Side-chain swaps in a nanobody modelled against a DUF3887 domain-containing protein

The target was a DUF3887 domain-containing protein from Mycolicibacterium insubricum.

Target sequence: MAVVALLLATMTGCSRHDDSTQPSPDAAQHAVALLDALVRGDTGDVTAEFDSTMRESLSADQLAVSWAGYQSMLGAYQSHGDPTQVARGDLTVVSVPLTMANAPGEFRVTFRPDGTVAGLWLLKAGVPIP

Starting nanobody, numbered sequentially along the chain: QVQLVESGGGPVEAGGSLRLSCAASGRIPSNHALAWFRQAPGKEREFLSVLFWGSGSTSIADSVKGRFTMSRDPAKITVYLQMNGLKPEDTAVYYCAAVLLETDDYLFIRPTRDDWGQGTQVTVSS

Folding the sequences together gives this model.
Amino acid sequence: MAVVALLLATMTGCSRHDDSTQPSPDAAQHAVALLDALVRGDTGDVTAEFDSTMRESLSADQLAVSWAGYQSMLGAYQSHGDPTQVARGDLTVVSVPLTMANAPGEFRVTFRPDGTVAGLWLLKAGVPIP
Amino acid sequence: QVQLVESGGGPVEAGGSLRLSCAASGRIPSNHALAWFRQAPGKEREFLSVLFWGSGSTSIADSVKGRFTMSRDPAKITVYLQMNGLKPEDTAVYYCAAVLLETDDYLFIRPTRDDWGQGTQVTVSS
């Protein structure tokens, strides 16, 4: 998907001098907390974690409509599985598998090293990480 | 762009009902969602409900489920919010928004454009 690749490319503003390419151990818990907030309808709590580019591109109101639309297509959210994460440069990409009423999904969040959200995606299951 | 005009607000006693209308100018393309929001004084704007224009399906926020329902009249190019069992905490300006939703093979739903009405005041007295 071209939009995912573009977001990752345009949001690398900080470079850390760090030998580790390992994902942050707190990122998985952070992504699940964002999913839980989204599921509760607390979209302002989700967008409060966005970096400046994300805030300009996706408002809390837009996120609420997107979540409703996602559920209309995959069915109502039921539960999530165990998150996984990968490093992409200095970014950490967390994938949270979703059990939806009609088909599986994925909640995917990209974190900057400072913990802000550089990307957030509502996906069908099996979409590769670019 | 979709131009939207809300109406039907006003004063109402607790326990009462109101039906809000949101009339759109011109045709609404099938990839639009029509949503109701509200904003009470000193609070952030709250999502209430959405209707997907292509399918006609609706979703209602948990906070108002059982009391509020959303519907449409396609001939009048209008969506409605039926509000029952109103409480003083429902006092707010109610907004209608049209959100263009793009989807792709990955089911990524991208809200790329939203158009807002000017709002209609609902005031619920105890």

All structures and outcomes below were computed, and none was measured in an assay.

Variant 1. The outcome of swapping V to I at position 99, in CDR3, was no real change in predicted binding. Both side chains rested against V65 on a target helix, and nanobody F47 and L107 added contacts with target V65 and Y70, respectively. The site appeared to accept an extra methylene without benefit, and the starting sequence remained the working design.

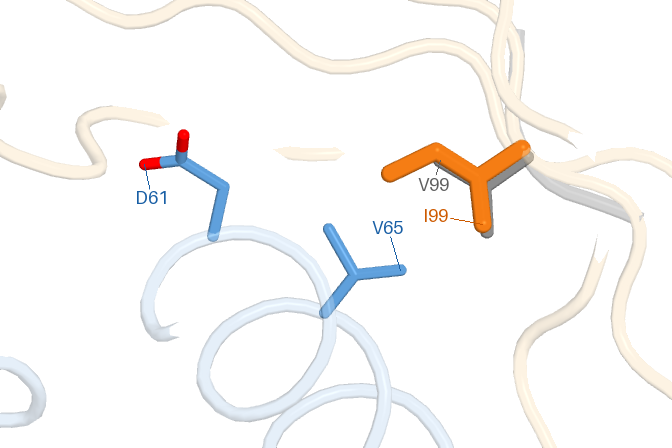
V to I at position 99 near target D61 and V65, with the old side chain gray, the new one orange and target residues blue. Throughout, dashed lines are the polar contacts of just the one model drawn; the text counts only contacts that most of the models share.

Variant 2. With F swapped to V at position 52, in CDR2, predicted binding was far weaker than that of the working design. The ring had lain across target A68, G69 and S72, small residues that leave room for a broad side chain against the helix. Valine was probably too short to cover them, although the variant could not be placed reliably on the target. The swap was dropped.

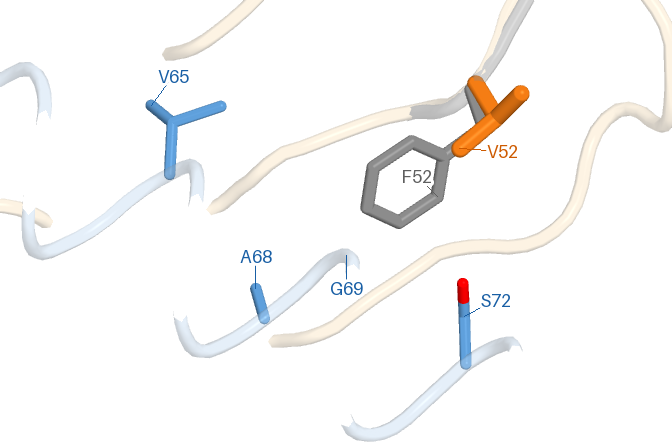
F to V at position 52, laid onto the earlier design's pose, with target A68, G69 and S72.

Variant 3. Swapping Y to D at position 106, in CDR3, improved the modelled grip on the target. Like tyrosine, aspartate formed a backbone-to-backbone hydrogen bond with target strand residue K124 and touched target V127, while nanobody I109 lost contact with target M73. These contacts did not explain the gain. A negative charge may have suited the nearby lysine, but no salt bridge was seen. This variant became the working design.

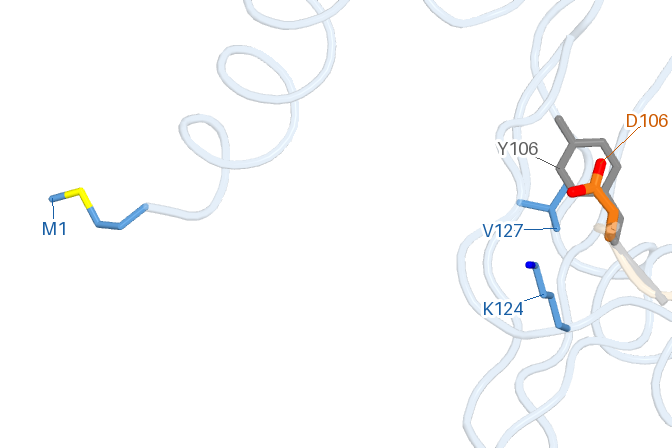
Y to D at position 106, with target K124 and V127.

Variant 4. Three swaps, F to Y at position 52, L to I at position 101 and D to L at position 106, gave a large loss of predicted binding. The original residues had met the target at A68, G69 and S72, at V65, and at K124 and V127, respectively. No dependable pose emerged, so the added hydroxyl, altered branching and lost charge could not be told apart as causes. None was kept.

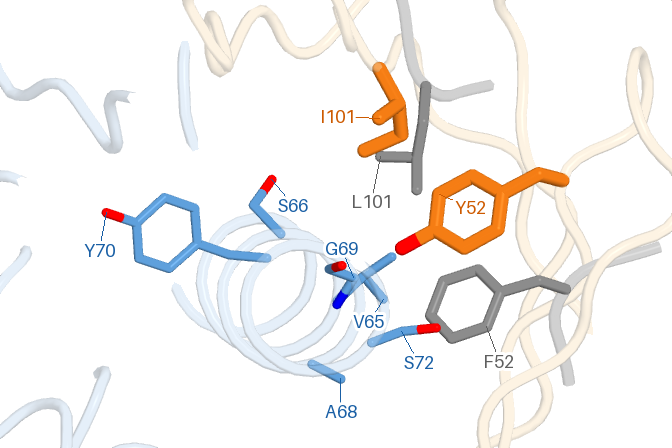
F to Y at position 52 and L to I at position 101, with target V65, A68, G69 and S72.

Variant 5. For the variant combining T to V at position 103, L to F at position 107 and P to D at position 111, computed binding was far weaker than that of the working design. The nanobody shifted on the target. Residue 103 traded a faint contact with target M73 for one with K124, and residue 107 left target Y70, M73 and L74 for W121. D111 found no stable partner, whereas proline had rested on target L58 and Q62. The CDR3 loop seemed to have been reseated, but no single swap could be blamed, and all were discarded.

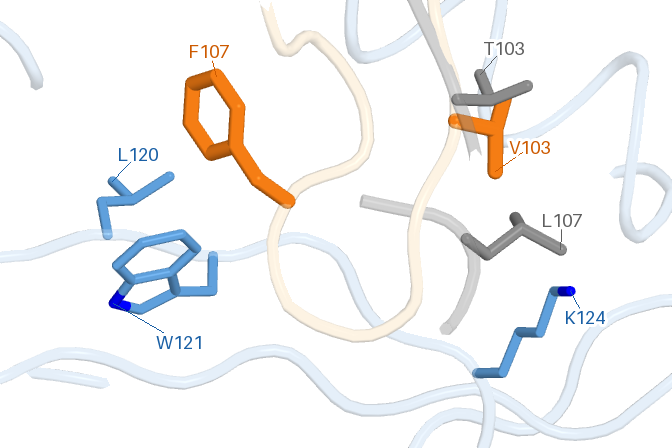
L to F at position 107 and T to V at position 103, with the old nanobody laid onto the new pose beside target L120, W121 and K124.

Variant 6. Introducing F to V at position 52, this time alongside D106, greatly loosened the predicted grip. Valine reached target S72 but not A68 or G69, and nanobody V50 made a new contact with target A68. This supported the inference that a small aliphatic group could not replace the ring's broad cover of the helix. F52 was retained.

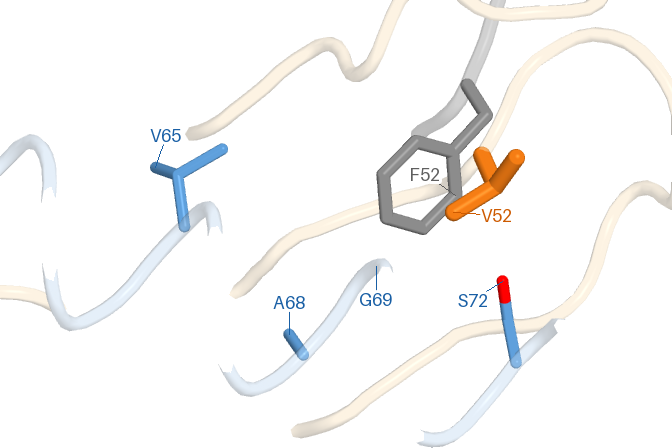
F to V at position 52, with target V65, A68, G69 and S72.

Variant 7. The outcome of swapping S to P at position 59, in CDR2, was a loss of predicted binding. Serine had only grazed target A68, whereas proline sat against it, and nanobody I109 regained target M73. The added contacts thus did not account for the result. Proline may have strained the local backbone or removed a useful amide hydrogen. The swap was set aside.

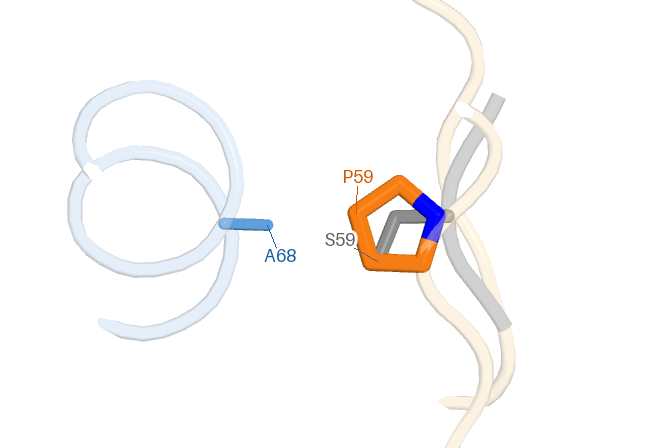
S to P at position 59, with target A68.

Variant 8. With L swapped to A at position 107, modelled binding was on par with that of the working design. Leucine had nestled against target Y70, M73 and L74, while alanine merely brushed target L122. Although those hydrophobic contacts looked substantial, they apparently contributed little on balance. The working design kept L107.

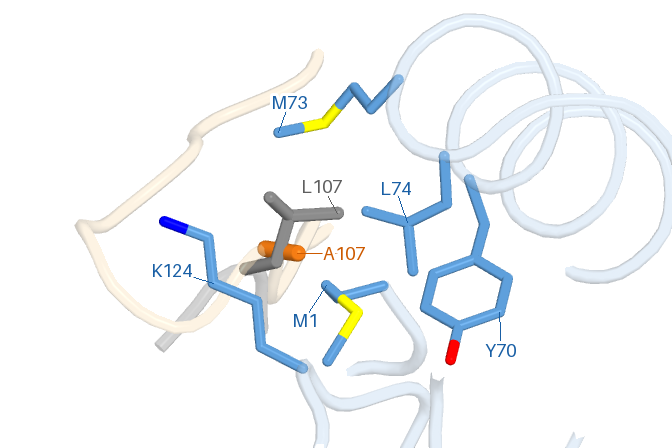
L to A at position 107, with target Y70, M73, L74 and K124.

Variant 9. Adding P to S at position 29, D to E at position 105 and D to I at position 114 improved the predicted grip. Residue 29, in CDR1, had no lasting target contact in either form, and E105 preserved the backbone hydrogen bond to target K124. I114 gave up aspartate's hydrogen bond to target Q62 but lay against both D61 and Q62, and nanobody T112 gained a backbone hydrogen bond to that glutamine. Removing a negative charge beside target D61 plausibly helped, although no swap was tested alone. All three entered the working design.

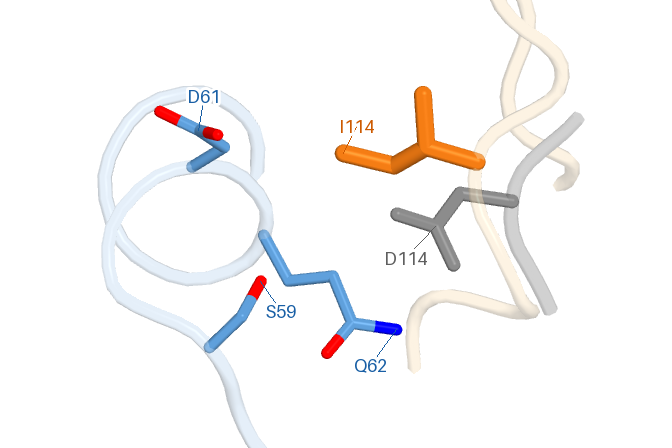
D to I at position 114, with target S59, D61 and Q62.

Variant 10. Swapping T to S at position 103, in CDR3, resulted in a loss of computed binding. Threonine's marginal contact with target M73 disappeared, and nanobody F37 and F52 lost touch with target V65 and S72, respectively. The threonine methyl group may have helped to settle the loop, and with it the wider interface. T103 stayed.

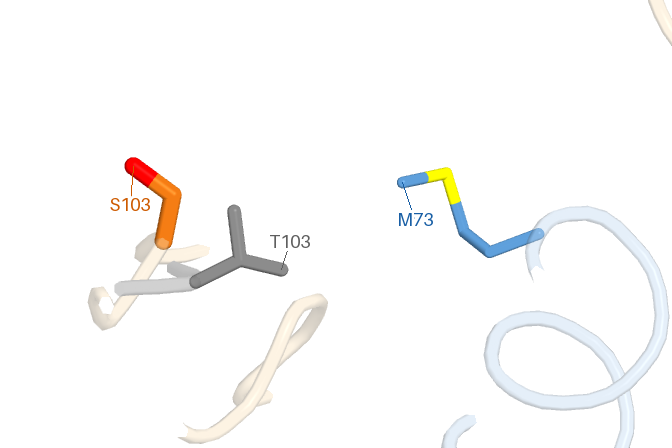
T to S at position 103, with target M73.

Variant 11. For the variant carrying V to L at position 99, D to V at position 106 and I to L at position 109, predicted binding was far weaker than that of the working design. L99 still met target V65, but L109 exchanged target S66 and Y70 for M73 while keeping G69. V106 only skimmed the target, and nanobody residues 105 and 106 both lost their backbone hydrogen bonds to target K124. Smaller contacts came and went elsewhere. Detachment from the strand was a likely cause, though it could not be assigned to one swap. None was carried forward.

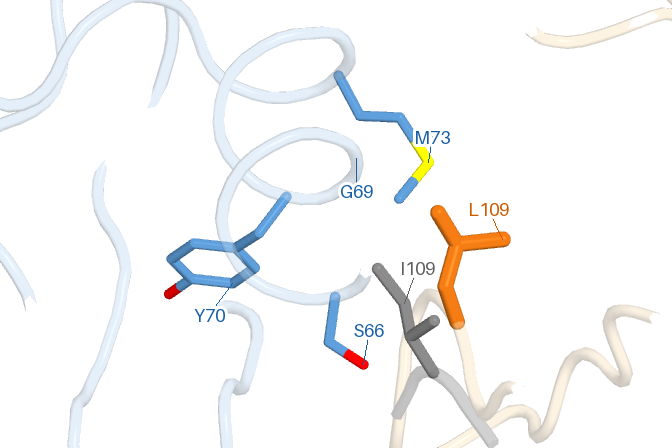
I to L at position 109, with target S66, G69, Y70 and M73.

Variant 12. Placing an R to W swap at position 113, in CDR3, sharply loosened the modelled grip. Both residues made only glancing contact with target Q62, so the contacts offered no explanation. The arginine's charge may have mattered near the acidic target D61, or the bulky indole may have disturbed the loop. R113 was kept.

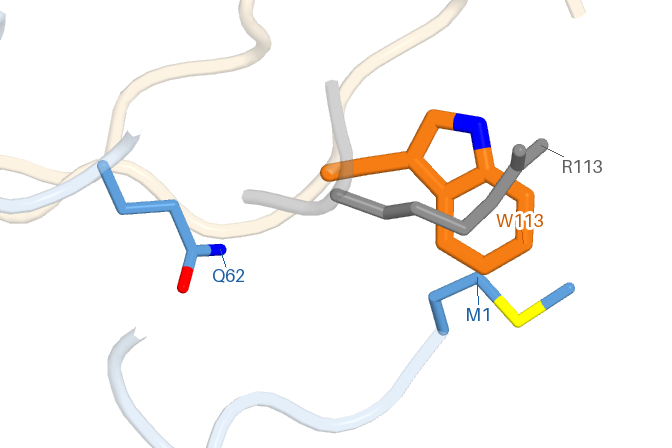
R to W at position 113, with target M1 and Q62.

Variant 13. The outcome of swapping P to Q at position 111, in CDR3, was a large loss of predicted binding. Proline had sat against target Q62, whereas glutamine only approached target S57. Together with the aspartate in variant 5, this suggested that the compact ring both fitted the helix and shaped the loop in a way these polar residues could not. The swap was rejected.

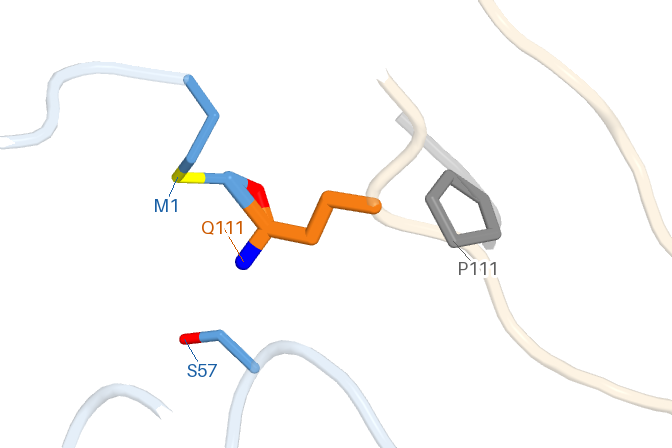
P to Q at position 111, with the old nanobody laid onto the new pose beside target M1 and S57.

Variant 14. With F swapped to P at position 52, computed binding was far weaker than that of the working design. Like valine, proline kept target S72 but lost A68 and G69. The nanobody also moved, breaking the hydrogen bond from its T112 to target Q62 and the contact of its I114 with target D61. The aromatic ring therefore seemed to anchor the whole pose, and it was left in place.

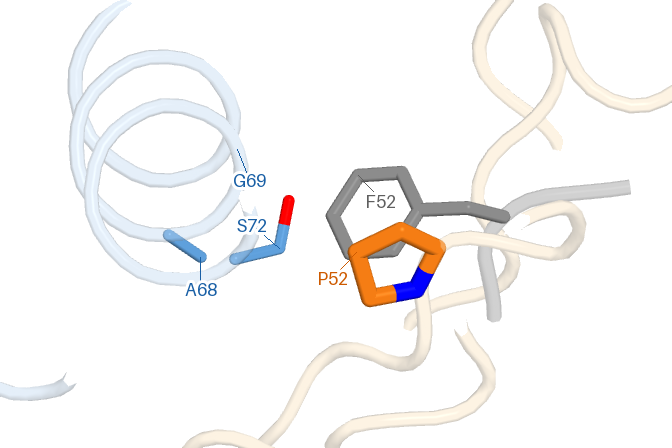
F to P at position 52, with target A68, G69 and S72.

Variant 15. Swapping F to N at position 108, in CDR3, improved the predicted grip. Phenylalanine had rested on target W121, while asparagine kept that contact and also reached L123 on the same strand. The smaller polar side chain may have let the loop lie closer to the strand, although no new hydrogen bond was seen. This variant became the working design.

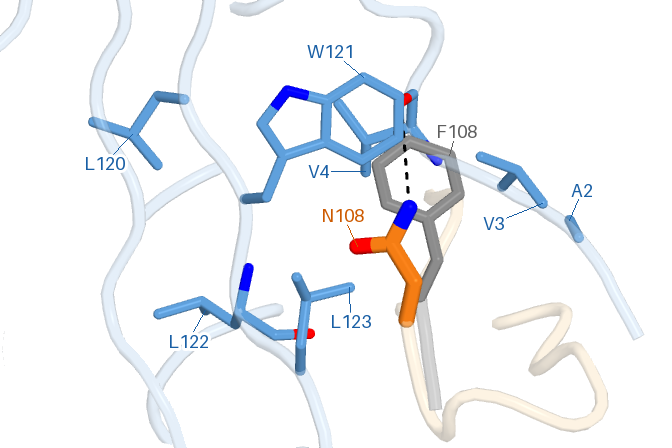
F to N at position 108, with target W121, L122 and L123.

The best design overall was variant 15, which carried P to S at position 29, D to E at 105, Y to D at 106, F to N at 108 and D to I at 114. It had a confidently modelled interface and was predicted to bind far better than the starting nanobody.

Final sequence: QVQLVESGGGPVEAGGSLRLSCAASGRISSNHALAWFRQAPGKEREFLSVLFWGSGSTSIADSVKGRFTMSRDPAKITVYLQMNGLKPEDTAVYYCAAVLLETDEDLNIRPTRIDWGQGTQVTVSS

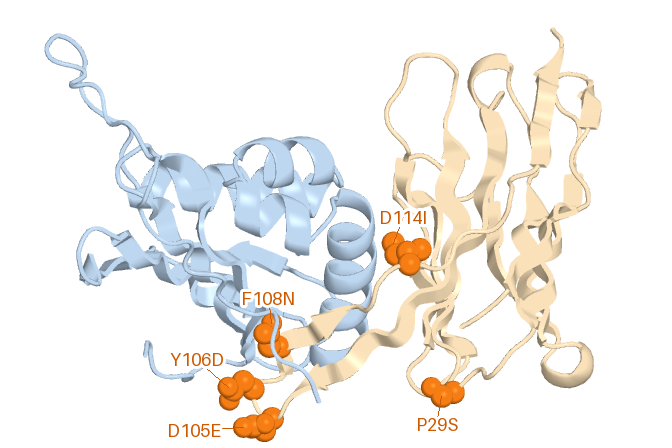
The final complex, with the target pale blue, the nanobody pale orange and side chains that differ from the start as orange spheres.

Overall, the predictions favored a nanobody that covered the target's helical surface from D61 to L74 and hydrogen-bonded to the strand at K124. The clearest preferences in the nanobody were phenylalanine at position 52, over target A68, G69 and S72, and proline at position 111, against target Q62. Aliphatic residues at 99, 101 and 109 lined the helix, and the untested framework residues F37, R45, F47 and W116 met target D61, A64 and V65, with R45 forming a salt bridge to D61.

Along the strand, the predictions favored aspartate at nanobody position 106 and asparagine at 108 over the original aromatics, with the backbone bonds from 105 and 106 intact. Isoleucine at 114 was favored only as part of a combination, while isoleucine at 99 and alanine at 107 were tolerated. The models disfavored valine or proline at 52, proline at 59, serine at 103, glutamine at 111 and tryptophan at 113, the changes at 59, 103 and 113 showing that even residues on the fringe of the interface could matter.